The target was the DNA polymerase beta domain protein region from Clostridia.

Target sequence: MSDIKLENYQDIINKVVEELKGLYGDKLRKIVLYGSYAKGTQNEESDIDIAVLVDEDEQVLKDYENKLDEIISEIGYRSFKLISIVDISYQRYMQYKEILPYYKNIENEGIVLYE

Starting minibinder sequence: SEEIEFLKRYIEILKKGAEEGNEPAIELYEEFMNGEGDEKFEKLIEDNDPDEILEAAEKKFLNQ

A model of the two together, with the target as the first chain:
């Protein structure tokens, strides 16, 4: 079995979705692409910006931090892309998505990758 | 809820101040745009009366 680079965008997205489903299990509610890739304004130096909405309390999300960082690093290394994944409490996102500018941007320009 | 309404008004004050060129408002509004401002606001309302926070924000960010 060869070491396979994640050379195209769809393979990167598929791998991200696979890894996040494995990490959060049935707590995973939604994965959203936002930022320049969602707007189509990306260049070769652009981060792939991903928000993952998780049915957990915000304090519990801190327990996932090390494993999430490992996923980001592995996919980034294999793809030679800057990958940014931020996990967000689903309930907090739904509560503030029309108020907090960061969440509003995800809501207004985001492309749902998994739901 | 009351916290959501206060946060909404606080963000509107920052946005207006930033549009008018107030440097502290620009910096703090950018923190909210980057997902970093809400923790500061939550801490601020824990320690203080929300109405006093809004009044101070209007003076600080919309004055001049």

Effects on binding were judged from modelled complexes, so structures and outcomes alike were computed, not measured.

## Mutant 1: M33E

Met33, in the binder's second helix, had no assignable contacts because the starting design could not be placed reliably on the target. On a first pass, M33E was predicted to help binding, and this mutant became the current lead. Glu33 only grazed the target's Pro101, Tyr102 and Asn105, too lightly to explain the gain.

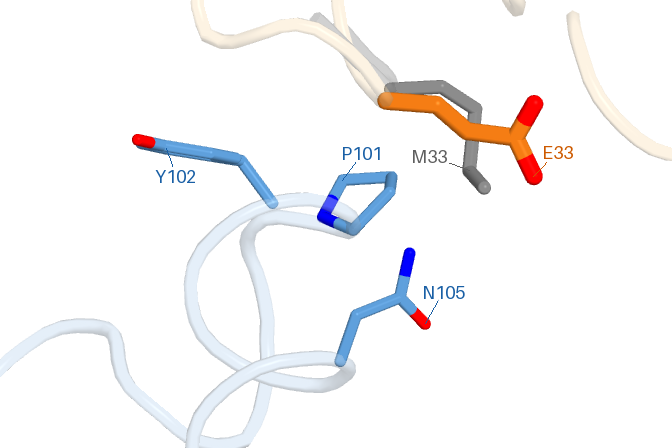
M33E beside target Pro101, Tyr102 and Asn105, with the old side chain gray, the new one orange and target residues blue. Throughout, dashed lines are the polar contacts of just the one model drawn; the text counts only contacts that most of the models share.

## Mutant 2: D38N

Asp38, in the binder's third helix, formed a salt bridge with target Arg92 and rested against Leu100. With D38N, the predicted hold on the target was looser, and the edit was dropped. No dependable binding mode emerged, perhaps because this early interface relied on the charge pair.

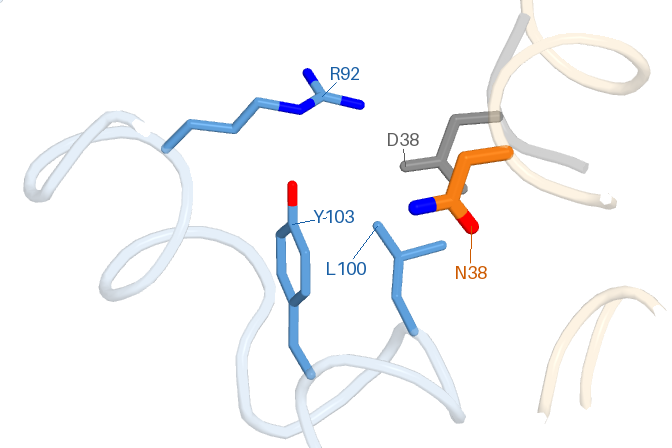
D38N with target Arg92, Leu100 and Tyr103.

## Mutant 3: F41L

Phe41, also in the third helix, had no consistent target contact. Swapping in F41L left a mutant expected to bind much like the current lead, which was retained. Leu41 found no partner either, while binder Asp38 lost its contact with target Leu100, and binder Glu42 its salt bridge to Arg92.

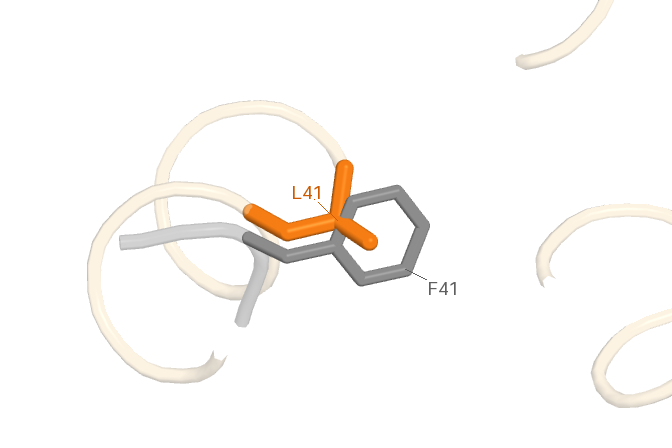
F41L, with no target residue near enough to draw.

## Mutant 4: G35P and E42D

In the same helix, Gly35 brushed target Tyr102, while Glu42 paired with target Arg92 near the like-charged Glu58. Together, G35P and E42D registered as a predicted improvement on the current lead and were carried forward.

Pro35 nestled against target Val86 and Tyr102, and Asp42 kept both charged neighbours. Binder Lys8 reached target Ile99, and binder Asp38 left Leu100 to pack and hydrogen-bond with Tyr103. Proline may have added nonpolar surface and rigidity, but neither edit was tested alone.

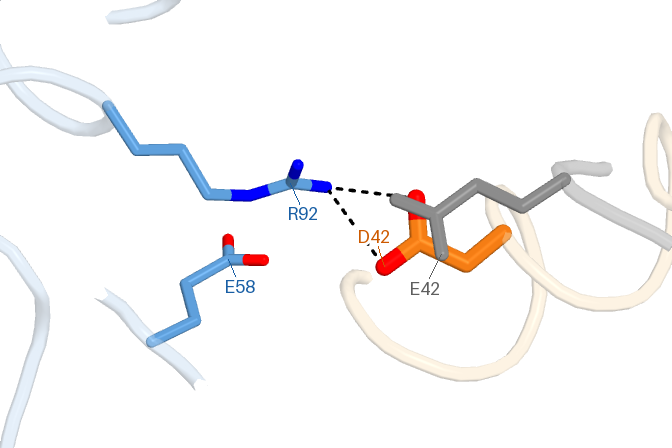
E42D with target Glu58 and Arg92.

## Mutant 5: K8M and N34L

Lys8, in the binder's first helix, lay against target Ile99, and the binder's loop residue Asn34 skimmed Tyr102. With K8M and N34L, predicted affinity fell sharply relative to the current lead, and both were discarded. The complex was too uncertain to reveal new contacts or a cause.

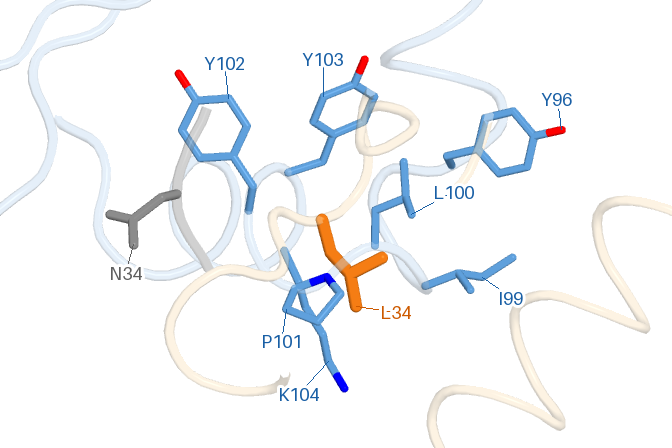
N34L overlaid on the earlier design's pose, with target Tyr96 and Ile99 through Lys104.

## Mutant 6: N34L

N34L alone replaced the asparagine that lightly touched target Tyr102. Predicted affinity was severely compromised, and the current lead stood. Again no reliable placement emerged, so this edit could account for the previous loss. Asparagine readily adopts turn conformations that leucine disfavors, and it may have shaped the loop.

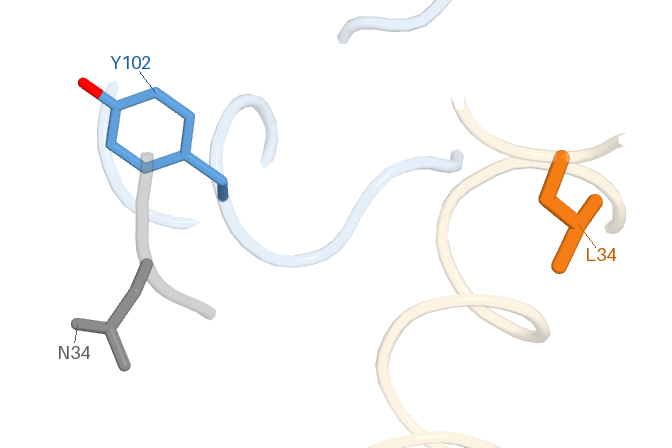
N34L overlaid on the earlier design's pose, beside target Tyr102.

## Mutant 7: L7Y and Y29M

Binder Leu7 sat against target Tyr96, Ile99 and Leu100, and binder Tyr29 against Pro101. In the model, L7Y with Y29M seemed to hurt binding, so neither was kept. Tyr7 lost Ile99 and Met29 scarcely reached Pro101, although binder Phe41 gained contact with that proline. Either edit could have spoiled the fit to this nonpolar patch.

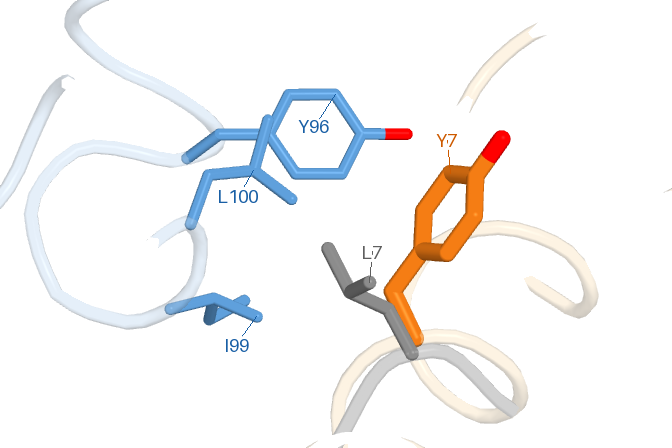
L7Y with target Tyr96, Ile99 and Leu100.

## Mutant 8: E33L and N34I

Binder Glu33 grazed target Pro101, Tyr102 and Asn105, and its neighbour Asn34 grazed Tyr102. The edits E33L and N34I made the computed hold far looser and were rejected. No trustworthy complex formed, possibly because branched, nonpolar side chains disturbed the passage from helix to loop.

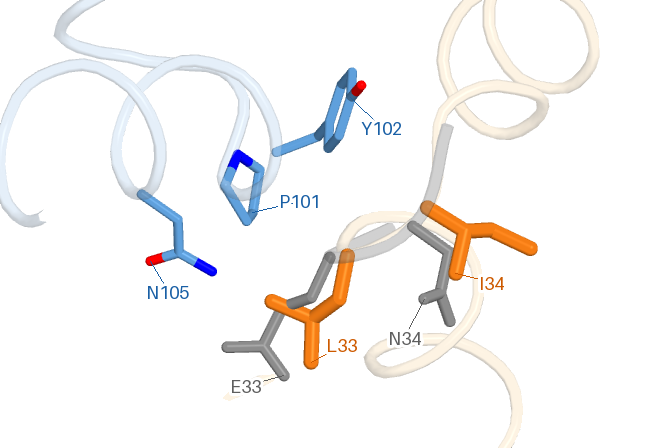
E33L and N34I with target Pro101, Tyr102 and Asn105.

## Mutant 9: K8G and E33D

Binder Lys8 leaned on target Ile99, while Glu33 lay at the fringe of the interface. Swapping in K8G and E33D gave a much weaker predicted binder, which was set aside. Asp33 met target Pro101 and hydrogen-bonded to Asn105, but Gly8 hardly reached Ile99. Lost packing and glycine's tendency to destabilize helices may have outweighed the new contacts.

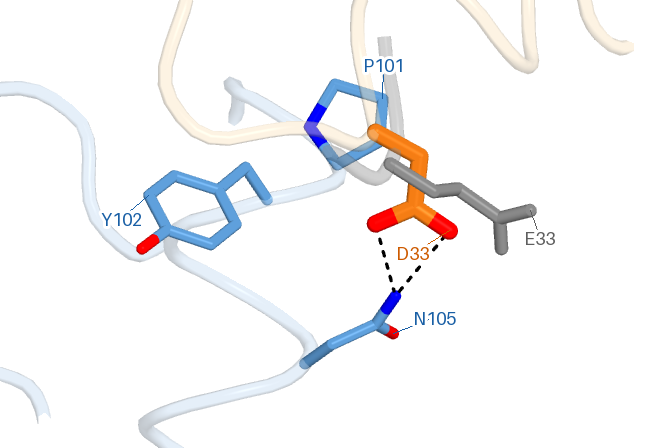
E33D with target Pro101, Tyr102 and Asn105.

## Mutant 10: F32W

Phe32, in the binder's second helix, pressed on target Pro101 and shared a backbone-to-backbone hydrogen bond with Tyr102. F32W came out as a predicted improvement and joined the current lead. Trp32 preserved both interactions and added target Leu100, suggesting that its larger ring covered more of the nonpolar patch.

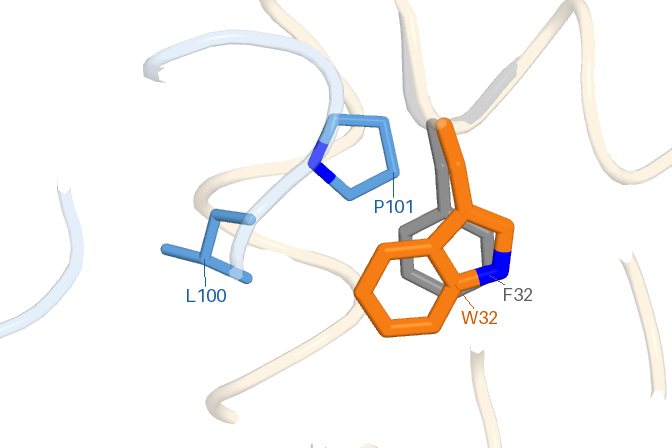
F32W with target Leu100 and Pro101.

## Mutant 11: L7A

L7A shortened the first-helix leucine that contacted target Tyr96, Ile99 and Leu100. Computed affinity dropped steeply relative to the current lead, so leucine stayed. Ala7 only brushed those residues, and binder Asp38 lost a backbone hydrogen bond to target Arg92. A methyl group was probably too small to fill the space.

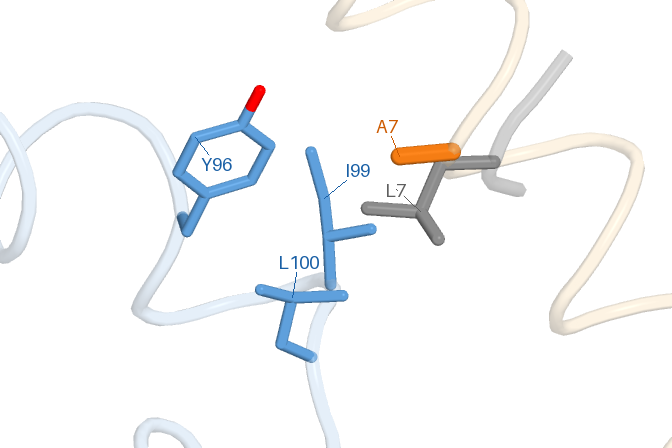
L7A with target Tyr96, Ile99 and Leu100.

## Mutant 12: N34T and D38N

Binder Asn34 skimmed target Tyr102. Binder Asp38 sat near target Glu58, held Arg92 through a salt bridge and a backbone hydrogen bond, and packed and hydrogen-bonded with Tyr103. Predicted affinity for N34T with D38N was compromised, and the pair was dropped.

Thr34 still skimmed Tyr102, now also Asn38's only partner. Binder Ile11 gained target Ile99 and binder Glu33 bonded to Asn105, but Trp32 lost target Leu100. The lost interactions may have outweighed those gained.

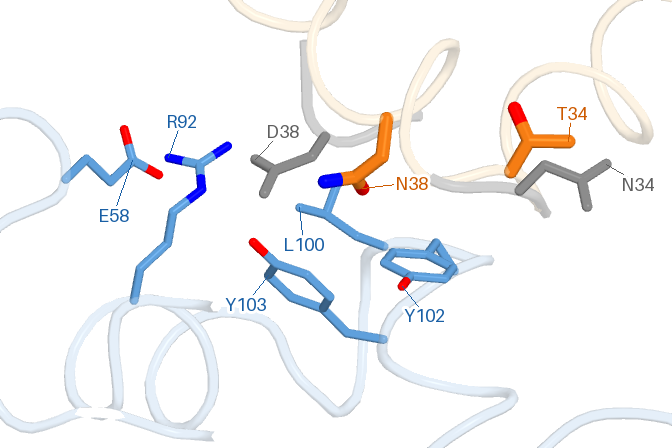
D38N and N34T with target Glu58, Arg92, Leu100, Tyr102 and Tyr103.

## Mutant 13: N34T

N34T alone altered the loop residue that grazed target Tyr102. It was predicted to hurt binding badly and was not kept. Thr34 made the same glancing contact, and binder Ile11 gained target Ile99, so contacts did not explain the loss. Loop geometry again seemed a plausible cause.

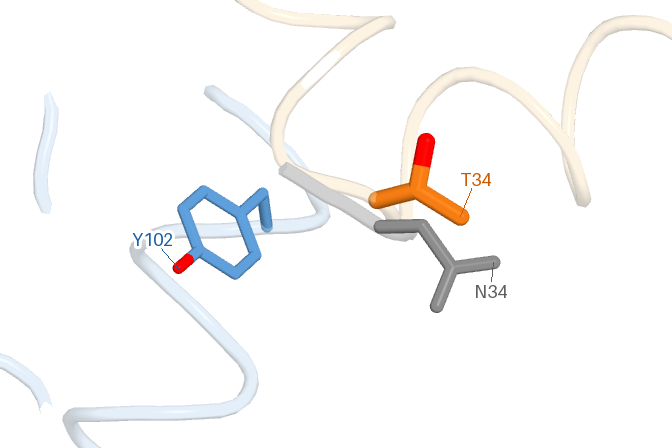
N34T with target Tyr102.

## Mutant 14: K15E

Lys15, in the binder's first helix, lay near the like-charged target Lys104. After K15E, the modelled hold was neither clearly tighter nor looser, and the current lead remained. Glu15 formed a salt bridge with Lys104, binder Ile4 met target Gln95, and binder Glu33 bonded to Asn105. The cost of shedding water may have offset the new charge pair.

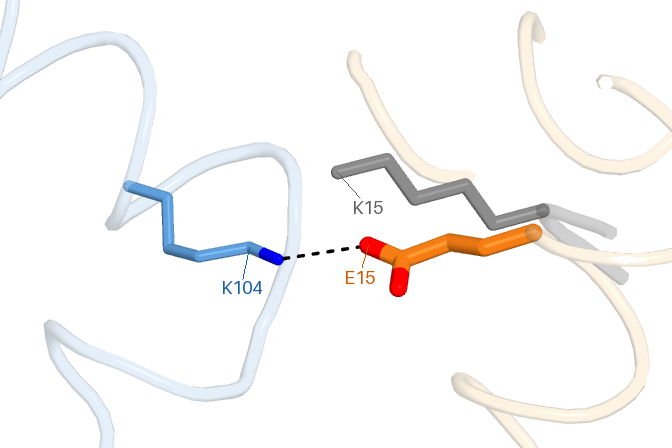
K15E with target Lys104.

## Mutant 15: L7F and E33I

Binder Leu7 fitted against target Tyr96, Ile99 and Leu100, while binder Glu33 brushed Pro101, Tyr102 and Asn105. With L7F and E33I swapped in, the mutant ended up a far weaker predicted binder and was discarded. Its placement was unreliable. Phenylalanine may have crowded the patch, but the two edits were not separated.

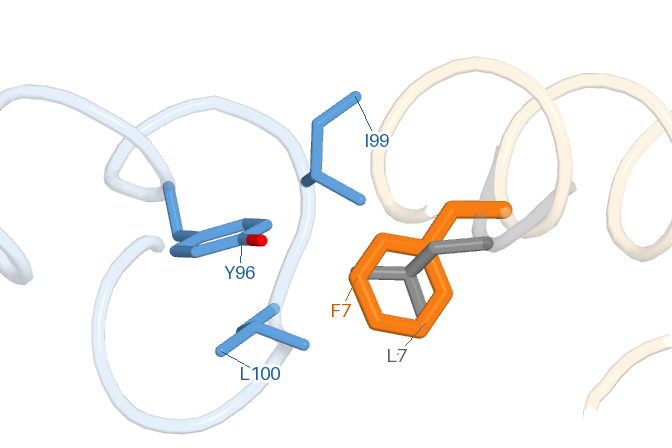
L7F with target Tyr96, Ile99 and Leu100.

## Mutant 16: D38N and K59E

Binder Asp38 engaged target Arg92 and Tyr103, whereas Lys59, in the binder's fourth helix, had no lasting contact. D38N with K59E marked a large predicted regression from the current lead, and neither was retained. Asn38 kept only its packing with Tyr103, and Glu59 found no partner. The missing polar bonds may have contributed.

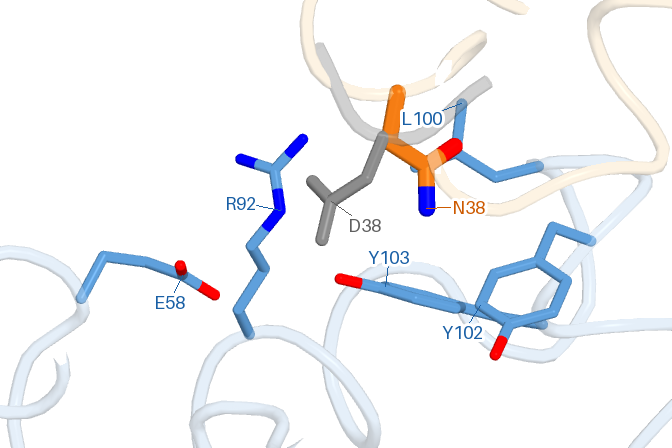
D38N with target Glu58, Arg92, Leu100, Tyr102 and Tyr103.

## Mutant 17: A56E

Ala56, also in the fourth helix, made no regular contact with the target. With A56E, expected affinity roughly matched that of the current lead, which stayed in place. Glu56 was likewise unengaged, probably explaining the indifference.

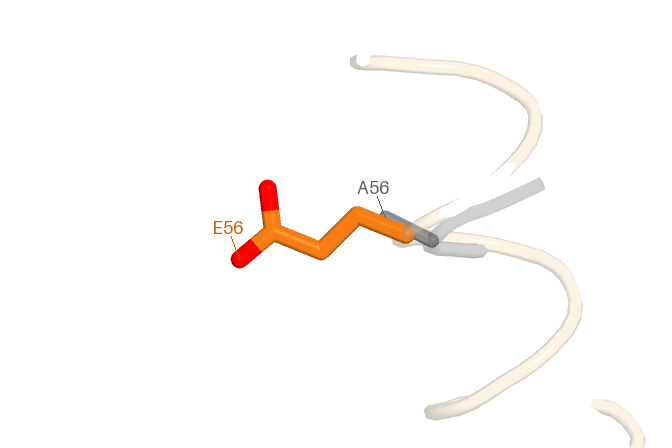
A56E, with no target residue near enough to draw.

## Mutant 18: D38N and F41L

Binder Asp38 held target Arg92 and Tyr103 but lay near the negative Glu58, and binder Phe41 by now rested on Tyr96 and Leu100. Predicted affinity for D38N with F41L was improved, and both were kept.

Asn38 gave up the salt bridge but hydrogen-bonded to target Glu58 and Tyr103, retained the backbone bond to Arg92, and packed against Tyr102 and Tyr103. Leu41 contacted target Arg92 as well as Tyr96 and Leu100. Neither edit had helped alone in an earlier lead. Here, the smaller leucine may have let the neutral amide settle where aspartate had faced repulsion.

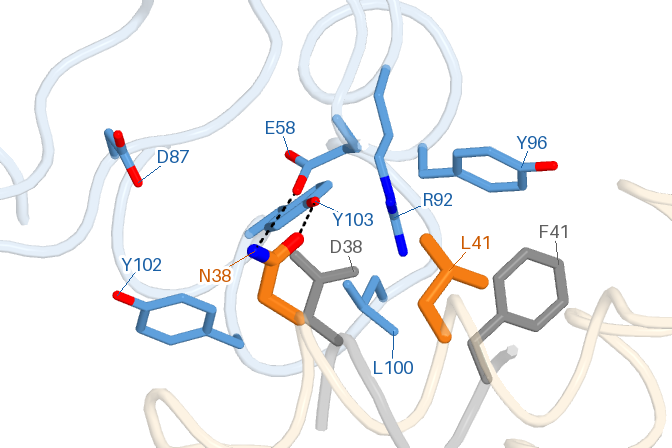
D38N and F41L with target residues including Glu58, Arg92, Tyr96, Leu100, Tyr102 and Tyr103.

## The final design

Mutant 18 was the best overall, with predicted binding far better than the start. It carried F32W, M33E, G35P, D38N, F41L and E42D.

Final sequence: SEEIEFLKRYIEILKKGAEEGNEPAIELYEEWENPEGNEKLDKLIEDNDPDEILEAAEKKFLNQ

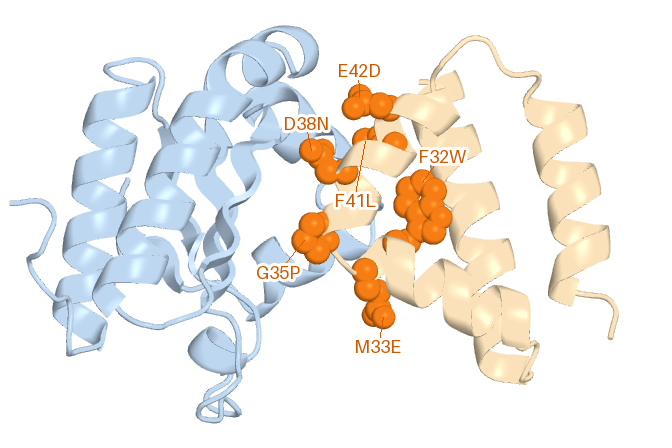
The final complex, with the target pale blue, the binder pale orange and side chains that differ from the start as orange spheres.

## What the predictions favored

The predictions favored close nonpolar packing on the target's Tyr96, Ile99, Leu100 and Pro101, supplied by binder Ile4, Leu7, Ile11, Tyr29, Trp32 and Leu41. Size mattered: tryptophan outperformed phenylalanine at position 32, and leucine far outperformed alanine at 7. Binder Pro35 extended the packing to target Val86 and Tyr102.

Polar contacts completed the interface. Binder Glu3 hydrogen-bonded to target Tyr96, Trp32 and Glu33 made backbone hydrogen bonds with target Tyr102 and Asn105 respectively, and an acidic residue at 42 paired with target Arg92. Position 38 suited a small hydrogen-bonding side chain, with asparagine preferred over aspartate only alongside Leu41.

The models argued against replacing binder Asn34, despite its slight contact, since every mutant that did so fared worse. Aromatic residues at 7, replacements for Lys8 and branched nonpolar residues at 33 also appeared only in poorer mutants, though always with a second edit. Glutamate at 15 or 56 brought no predicted benefit.